# Mutating an antibody Fv against a Moraxellaceae DUF1456 family protein

The starting design is an antibody Fv that lays its long CDR-H3 alongside a strand of the target, a DUF1456 family protein from Moraxellaceae. All structures and changes in binding here come from computation, not measurement.

Target: MNNNYIFQRLLATFDLSRDHELTAKVFELGGQRSEVSKSLVKAWRTHDVSSRYYKPMRDDALESFLDGLQEASKQGLITIYINEGSDD

Starting design: VH: QVQLVESGGGVVQPGRSLRLSCAASGFSFSIADMHWVRQAPGKGLEWVAVMKFSGDDKDYVDSVKGRFTISRDNSKNTLYLQMNRLRAEDTAVYYCARADHVIPLNKDGGIIISIAVWGQGTTVTVSS VL: DIQMTQSPSSLSASVGDRVTITCRASQGIGNKLGWYQQKPGKAPKRLIYAVKRLQSGVPSRFSGSGSGTEFTLTISSVQPEDFVTYYCLQSRSTPWTFGGGTKVEIK

A model of the two together, with the target as the first chain:
Amino acid sequence: MNNNYIFQRLLATFDLSRDHELTAKVFELGGQRSEVSKSLVKAWRTHDVSSRYYKPMRDDALESFLDGLQEASKQGLITIYINEGSDD
Amino acid sequence: QVQLVESGGGVVQPGRSLRLSCAASGFSFSIADMHWVRQAPGKGLEWVAVMKFSGDDKDYVDSVKGRFTISRDNSKNTLYLQMNRLRAEDTAVYYCARADHVIPLNKDGGIIISIAVWGQGTTVTVSS
Amino acid sequence: DIQMTQSPSSLSASVGDRVTITCRASQGIGNKLGWYQQKPGKAPKRLIYAVKRLQSGVPSRFSGSGSGTEFTLTISSVQPEDFVTYYCLQSRSTPWTFGGGTKVEIK
Repeated sequence: MNNNYIFQRLLATFDLSRDHELTAKVFELGGQRSEVSKSLVKAWRTHDVSSRYYKPMRDDALESFLDGLQEASKQGLITIYINEGSDD
Repeated sequence: QVQLVESGGGVVQPGRSLRLSCAASGFSFSIADMHWVRQAPGKGLEWVAVMKFSGDDKDYVDSVKGRFTISRDNSKNTLYLQMNRLRAEDTAVYYCARADHVIPLNKDGGIIISIAVWGQGTTVTVSS
Repeated sequence: DIQMTQSPSSLSASVGDRVTITCRASQGIGNKLGWYQQKPGKAPKRLIYAVKRLQSGVPSRFSGSGSGTEFTLTISSVQPEDFVTYYCLQSRSTPWTFGGGTKVEIK
């Protein structure tokens, strides 16, 4: 399990897989110093290391994404809820 | 603390122009979807316009298309509404509003955009 | 464009009554429905998002339900501060549209 696999799982969990622009802004909120392009997000969600599109995601980039989600939630820009399902 | 403060309202004659401003603070303005909503005296709420955080993605209610322009200046944390060729029916309190991205973790329904924060409004009166 | 038909336009209730307000969408909007409360002279505030999720700080006597095209806001035991106006809002597609509002009045 590598950071790219974890990142892909996080994007799927937060339903961000198709929202590359919001994803890039989340990195910015988390203190990512370099610009995060749509192509870089796609490269980091590519977890098959044999793919020509694979680029390894560093620990500090994954940390920036997680910090960005926390900051967006703190500012009320993202609201996360869990469907209570049948227990609702 | 999150705050939205509208300004620029006033009394103007039909056919004239006004520019409304909304000063935002307490959040990262550049990733916020911003809206204008109006309310005519004694009437209900009417959505007017949106400026999404990404690109120049804008839309308007039909009654103001071609006359109103929403814009933003992220360096000043300010949303604008340029209102041209004002009509008596544009008389209203104009609210600035911020949406949030609502994310359901159970994958039901996808991301929802919802108005979460409102300013206190600025009054525009269009009368002869 | 999606039209939102809110009913009733007004109603009278006594403190402690159960109050039900309905919005009907002209086409399916999924879960992209919110409920807003507006006190006279004040900006609206969000009560409910995503049909049934309570905004933080909103009393549990407020609840939302519905799906597809039919949506309901319920106040299980109306309190003196609840005699104000309520709006639904669809955010499925622009132009976003509010219901016409429901003024809840003391009997």

Numbering is sequential along each chain. Binder residues are marked VH or VL, and unmarked ones belong to the target.

VH H101, I103 and L105 pair their backbone with the target stretch from L77 to Y81, while VH R98 hydrogen-bonds to the backbone of Q75 and G76. CDR-H1 sits over K25, L29, Q75 and L77, and VH F53 rests against E21, L22 and K25. The VL chain meets T79, Y81 and E84.

## Trial 1: VH N106H

VH N106H ranks about level with the starting design and is not kept. This CDR-H3 asparagine only grazes N83. Histidine packs against it, but VH L105 loses contact with T13, so the changes may offset each other.

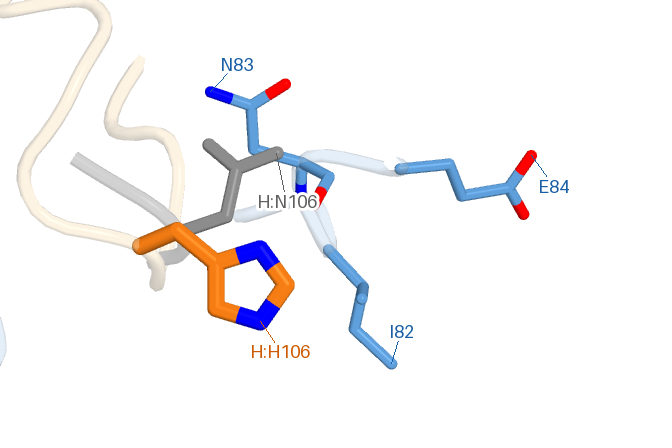
VH N106H near target I82, N83 and E84, with the old side chain gray, the new one orange and target residues blue. Only one of the repeated predictions is pictured each time, with dashes for its possible hydrogen bonds; the text follows the consensus of the predictions, so the two can differ.

## Trial 2: VH S28T

VH S28T is a better predicted binder and becomes the best design so far. In CDR-H1, threonine preserves serine's backbone and side-chain hydrogen bonds to Q75 and adds packing against L29. Its extra methyl group probably supplies hydrophobic contact without sacrificing the hydroxyl.

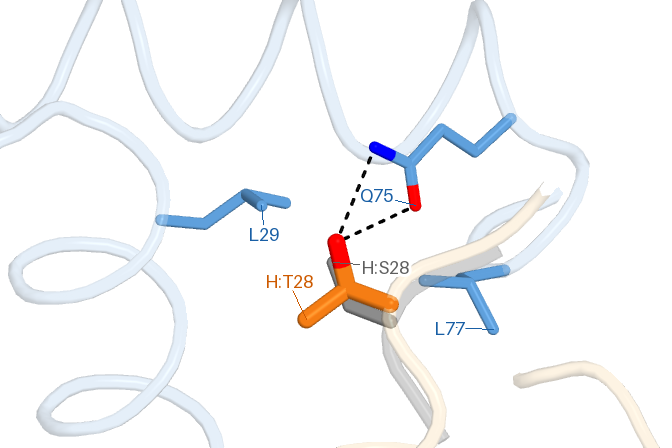
VH S28T with target L29, Q75 and L77.

## Trial 3: VH N106G

With VH N106G, the ranking hardly moves, so asparagine stays. A glancing contact with N83 gives way to one with T13, and VH P104 now touches N83. The side chain at VH 106 seems to contribute little.

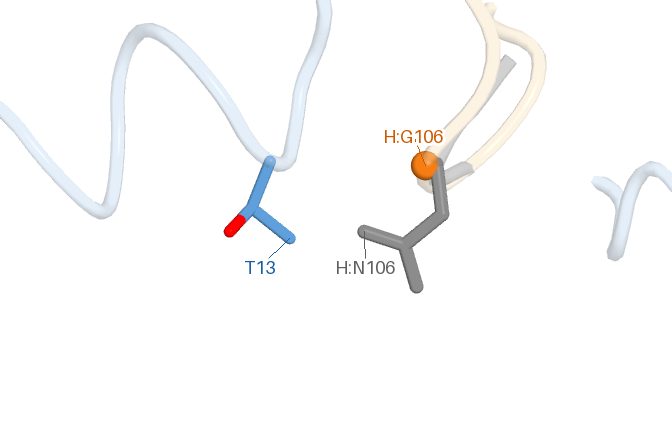
VH N106G beside target T13.

## Trial 4: VH R98D/N106R

VH R98D/N106R ranks far lower and is dropped. The variant cannot be placed reliably on the target, leaving no new contacts to interpret. Aspartate could not donate the hydrogen bonds that VH R98 gives Q75 and G76, a plausible cause, though either mutation could contribute.

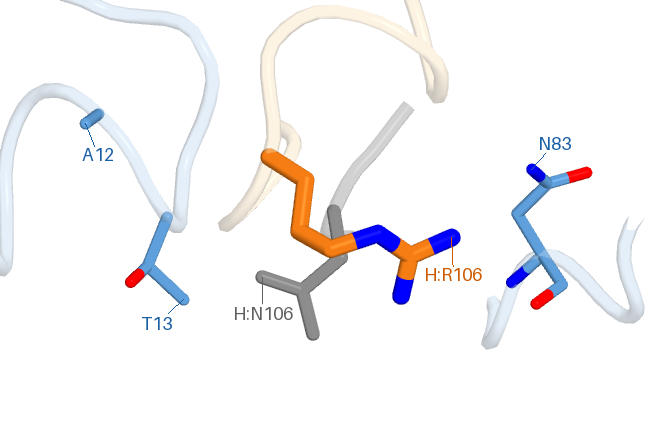
VH N106R, laid onto the earlier design's pose, with target A12, T13 and N83.

## Trial 5: VH I103V

VH I103V is inferior by the score, and isoleucine remains. Valine keeps the backbone pairing with T79 and Y81 and still touches F14, but no longer reaches I78. Being one carbon smaller, it probably underfills this hydrophobic patch. VH S54 also loses its contact with E21.

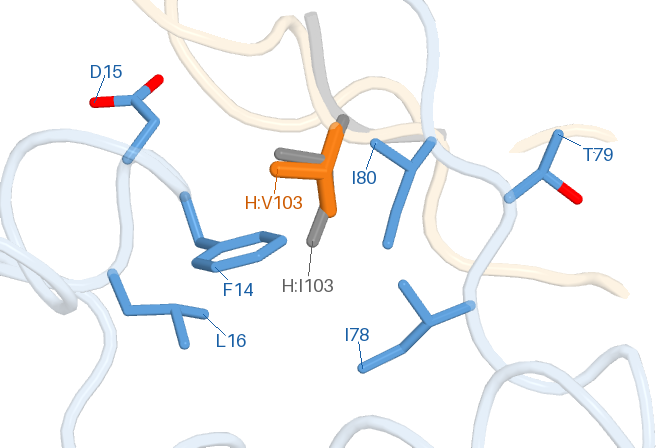
VH I103V with target F14, D15, L16, I78, T79 and I80.

## Trial 6: VH I31F/G109E

VH I31F/G109E is a far better predicted binder, and both mutations are carried forward. In CDR-H1, isoleucine touches K25, L29 and L77. Phenylalanine also reaches L22, V26, A72 and I78, filling a largely hydrophobic pocket between the helices and the strand. The VH S30 backbone gains a hydrogen bond to K25, while VH S54 lets go of E21.

VH 109 only brushes D15 as either residue. The phenylalanine is therefore the likelier source of the gain, although it is not tested alone.

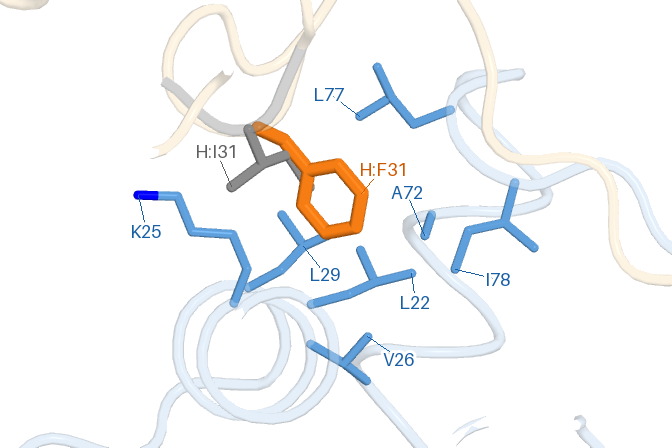
VH I31F among target L22, K25, V26, L29, A72, L77 and I78.

## Trial 7: VH F31I/P104S

VH F31I/P104S ranks far lower than the best design so far and is discarded. Isoleucine retreats to K25, L29 and L77, and the VH S30 bond to K25 disappears. Serine keeps proline's contact with Y81 and adds a hydrogen bond to N83, and VL R53 gains a salt bridge with D87. These polar additions apparently cannot replace a filled pocket, though serine may have its own cost.

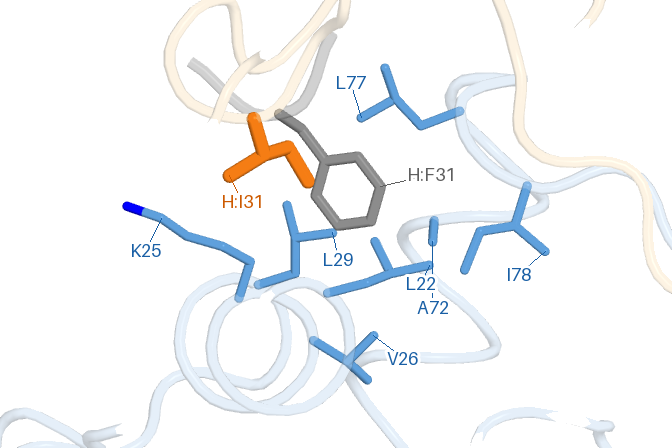
VH F31I among target L22, K25, V26, L29, A72, L77 and I78.

## Trial 8: VH P104A/D108R

VH P104A/D108R is superior by the score, making it the best design so far. Alanine lies against Y81 as proline does. Farther along CDR-H3, aspartate sits near the similarly negative D15, whereas arginine hydrogen-bonds to R18 through its backbone. VH S54 regains its bond to E21, and VH I111 picks up D19.

Relief of repulsion from D15 may help, but arginine has a like-charged neighbor of its own in R18. Replacing proline could also let the loop settle differently, and the two effects cannot be separated.

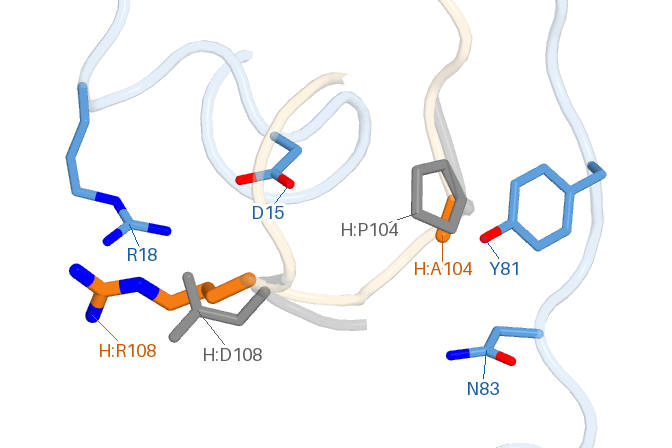
VH P104A/D108R with target D15, R18, Y81 and N83.

## Trial 9: VH D100V/H101I

VH D100V/H101I gives a much poorer predicted binder and is set aside. Valine keeps L77 and adds I78, but forfeits aspartate's hydrogen bond to T79. Isoleucine preserves histidine's L22 contact and backbone pairing. Elsewhere, VH F27 shifts from Q75 to L77, and the bonds from VH S54 to E21 and VH N106 to T13 vanish. Added hydrophobic surface seems a poor trade for these polar contacts.

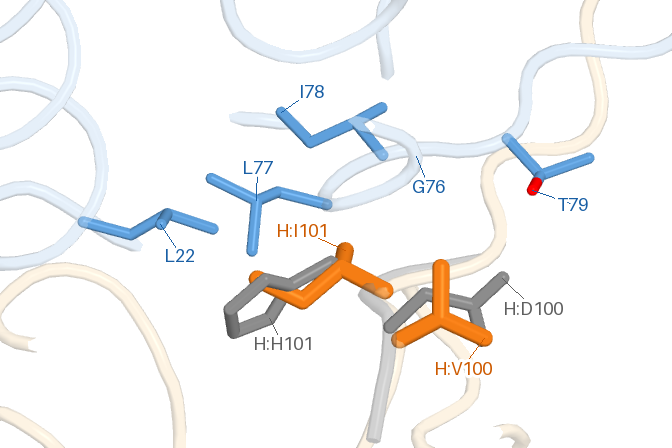
VH D100V/H101I with target L22, G76, L77, I78 and T79.

## Trial 10: VH G110Y

With VH G110Y, the design ranks far lower, so glycine stays. Tyrosine packs against R18 and hydrogen-bonds to it, but glycine's backbone bond to D15 is lost, along with the bond from VH E109 to N83. The loop probably depends on glycine's small size or backbone freedom here.

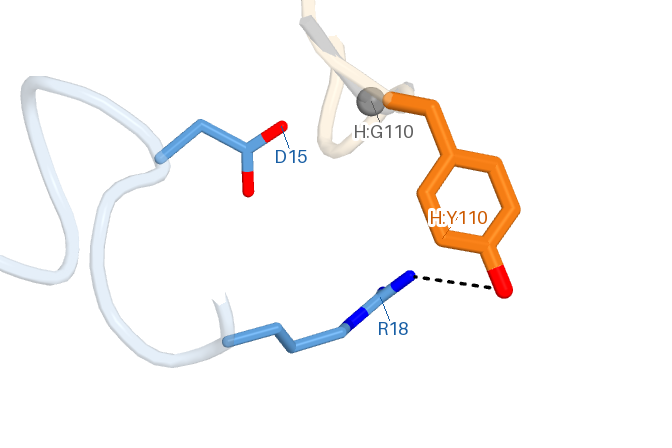
VH G110Y beside target D15 and R18.

## Trial 11: VH R98N/A104F

VH R98N/A104F is far inferior by the score and is not adopted. Where arginine engages Q75, G76 and L77, the shorter asparagine finds no lasting contact. Phenylalanine touches Y81, just as alanine does. Among the surrounding shifts, VL Y49 gains a hydrogen bond to Y81, while VH D100 and VH S54 lose theirs to T79 and E21. Losing arginine is the clearer suspect, but added bulk at VH 104 may matter too.

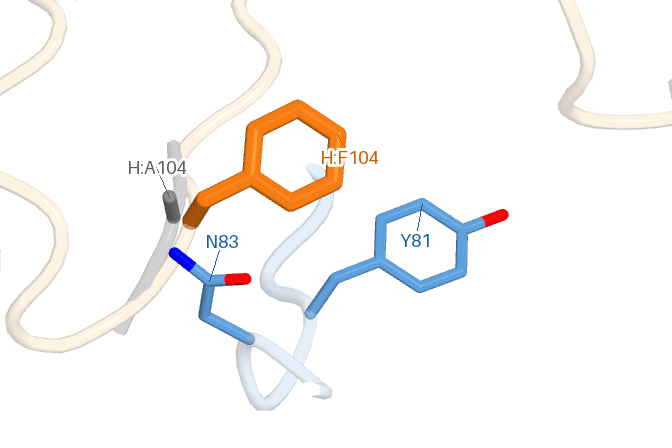
VH A104F beside target Y81 and N83.

## Trial 12: VH F31W/F53L

VH F31W/F53L is a poorer predicted binder, so both phenylalanines remain. Tryptophan reaches the same pocket residues and hydrogen-bonds to the K25 backbone, while VH S30 loses its bond to K25. In CDR-H2, leucine retains K25 but gives up E21 and L22, and neighboring VH S54 stops bonding to E21. That thinner coverage of the helix could explain the drop, leaving tryptophan's own effect unknown.

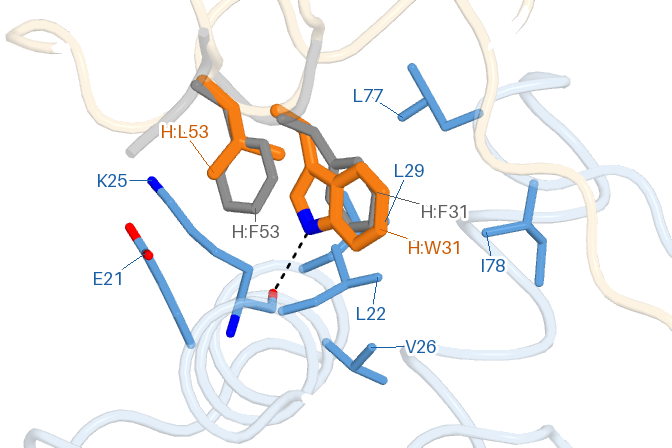
VH F31W/F53L with target E21, L22, K25, V26, L29, L77 and I78.

## Trial 13: VH R108P/VL R53Q

VH R108P/VL R53Q is comparable by the score, and neither mutation is kept. Proline touches D15, giving up both the backbone bond to R18 and the like-charge pairing with it. In CDR-L2, glutamine keeps Y81 but loses the I82 backbone bond and the D87 salt bridge. VH N106 moves from T13 toward I82 and N83. Gains and losses may roughly cancel.

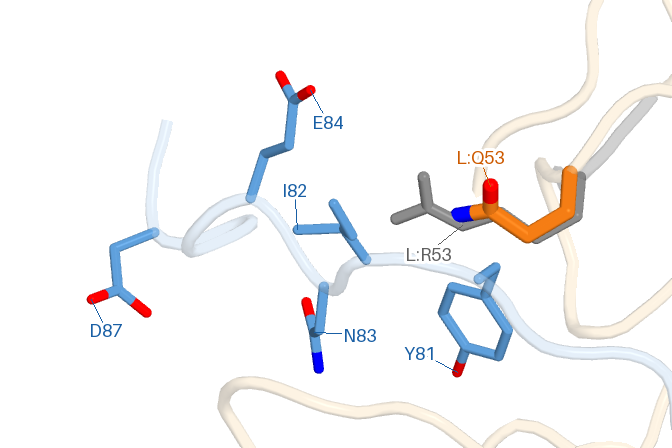
VL R53Q with target Y81, I82, N83, E84 and D87.

## Trial 14: VH S54D/L105F

Predicted binding is essentially unchanged by VH S54D/L105F, which is not carried forward. Aspartate loses serine's hydrogen bond and scarcely meets E21, as might be expected of two acidic residues. Phenylalanine reproduces leucine's contacts with T13, F14, I80 and I82 and its backbone pairing with Y81. Either both mutations are tolerated or their effects balance.

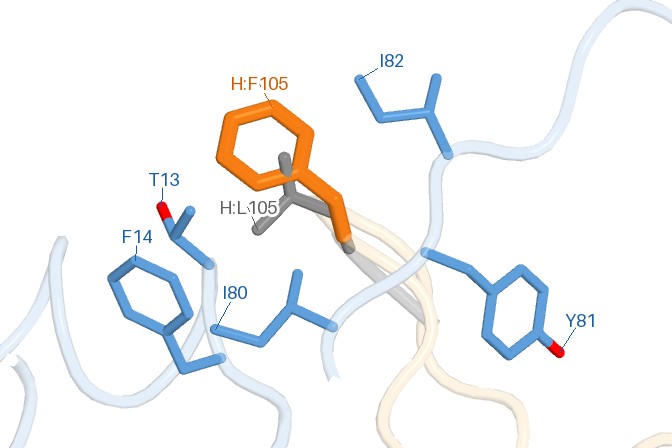
VH L105F with target T13, F14, I80, Y81 and I82.

## Trial 15: VH R98E

VH R98E ranks lower, and arginine is retained. Glutamate only skims G76 and L77, the hydrogen bonds to the Q75 and G76 backbone are gone, and VH F27 slides from Q75 to L77. This single mutation isolates the position. Backbone carbonyls likely favor a long hydrogen-bond donor here, which also fits the aspartate and asparagine variants.

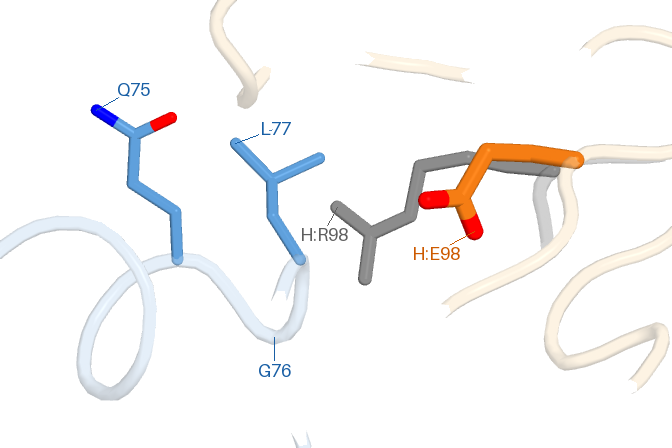
VH R98E beside target Q75, G76 and L77.

## Trial 16: VH L105I/I111L

VH L105I/I111L yields a poorer predicted binder and is dropped. Isoleucine at VH 105 keeps the Y81 backbone pairing but misses I82, which both leucine and phenylalanine reach. Leucine at VH 111 trades D19 for L22, and the bonds from VH S54 to E21 and VH E109 to D15 disappear. Side-chain branching seems to matter, though either position could be responsible.

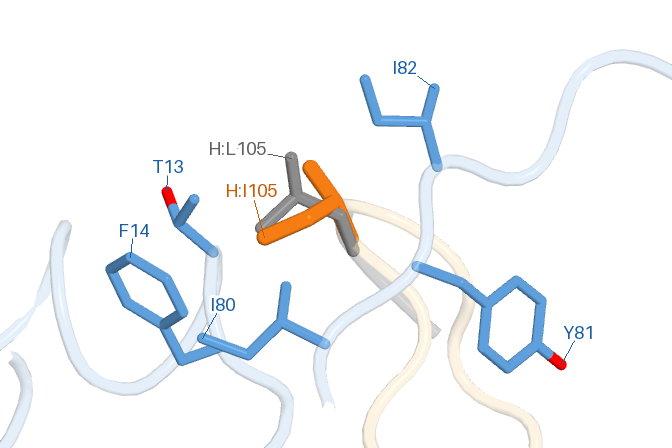
VH L105I with target T13, F14, I80, Y81 and I82.

## The resulting design: VH S28T/I31F/P104A/D108R/G109E

The best design overall comes from trial 8 and leaves VL unchanged. It ranks far higher than the start, and its interface is predicted with confidence.

Final design: VH: QVQLVESGGGVVQPGRSLRLSCAASGFTFSFADMHWVRQAPGKGLEWVAVMKFSGDDKDYVDSVKGRFTISRDNSKNTLYLQMNRLRAEDTAVYYCARADHVIALNKREGIIISIAVWGQGTTVTVSS VL: DIQMTQSPSSLSASVGDRVTITCRASQGIGNKLGWYQQKPGKAPKRLIYAVKRLQSGVPSRFSGSGSGTEFTLTISSVQPEDFVTYYCLQSRSTPWTFGGGTKVEIK

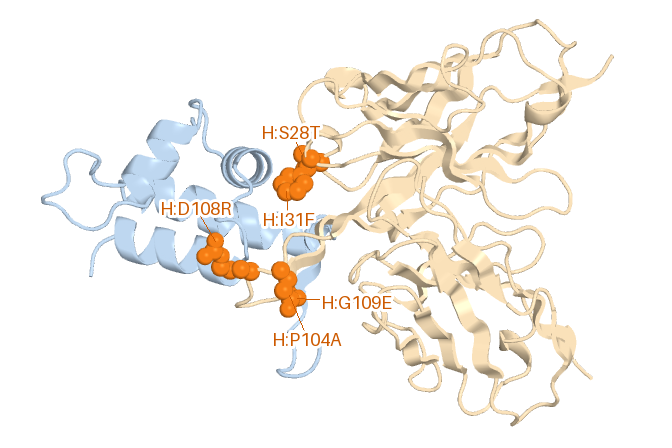
The whole final complex, with the target pale blue, the binder pale orange and side chains that differ from the start as orange spheres.

## What this target wants from a binder

The predictions favor a CDR-H3 that pairs its backbone with L77, T79 and Y81, flanked by hydrophobic side chains with enough reach: isoleucine at VH 103 to meet I78, and leucine or possibly phenylalanine at VH 105 to meet I82. They also favor arginine at VH 98 for the Q75 and G76 backbone, and threonine at VH 28 to engage both Q75 and L29.

Paired mutations point, less directly, to phenylalanine at VH 31 in the hydrophobic pocket, phenylalanine at VH 53 against the helix, and a hydrogen-bond partner for T79 at VH 100. VH 106 looks more permissive, accepting histidine or glycine.

The predictions argue against short or acidic residues at VH 98, a smaller side chain at VH 103, a bulky replacement for VH G110, and making VH 100 and 101 both aliphatic. A negative charge at VH 108, next to D15, may also be worth avoiding.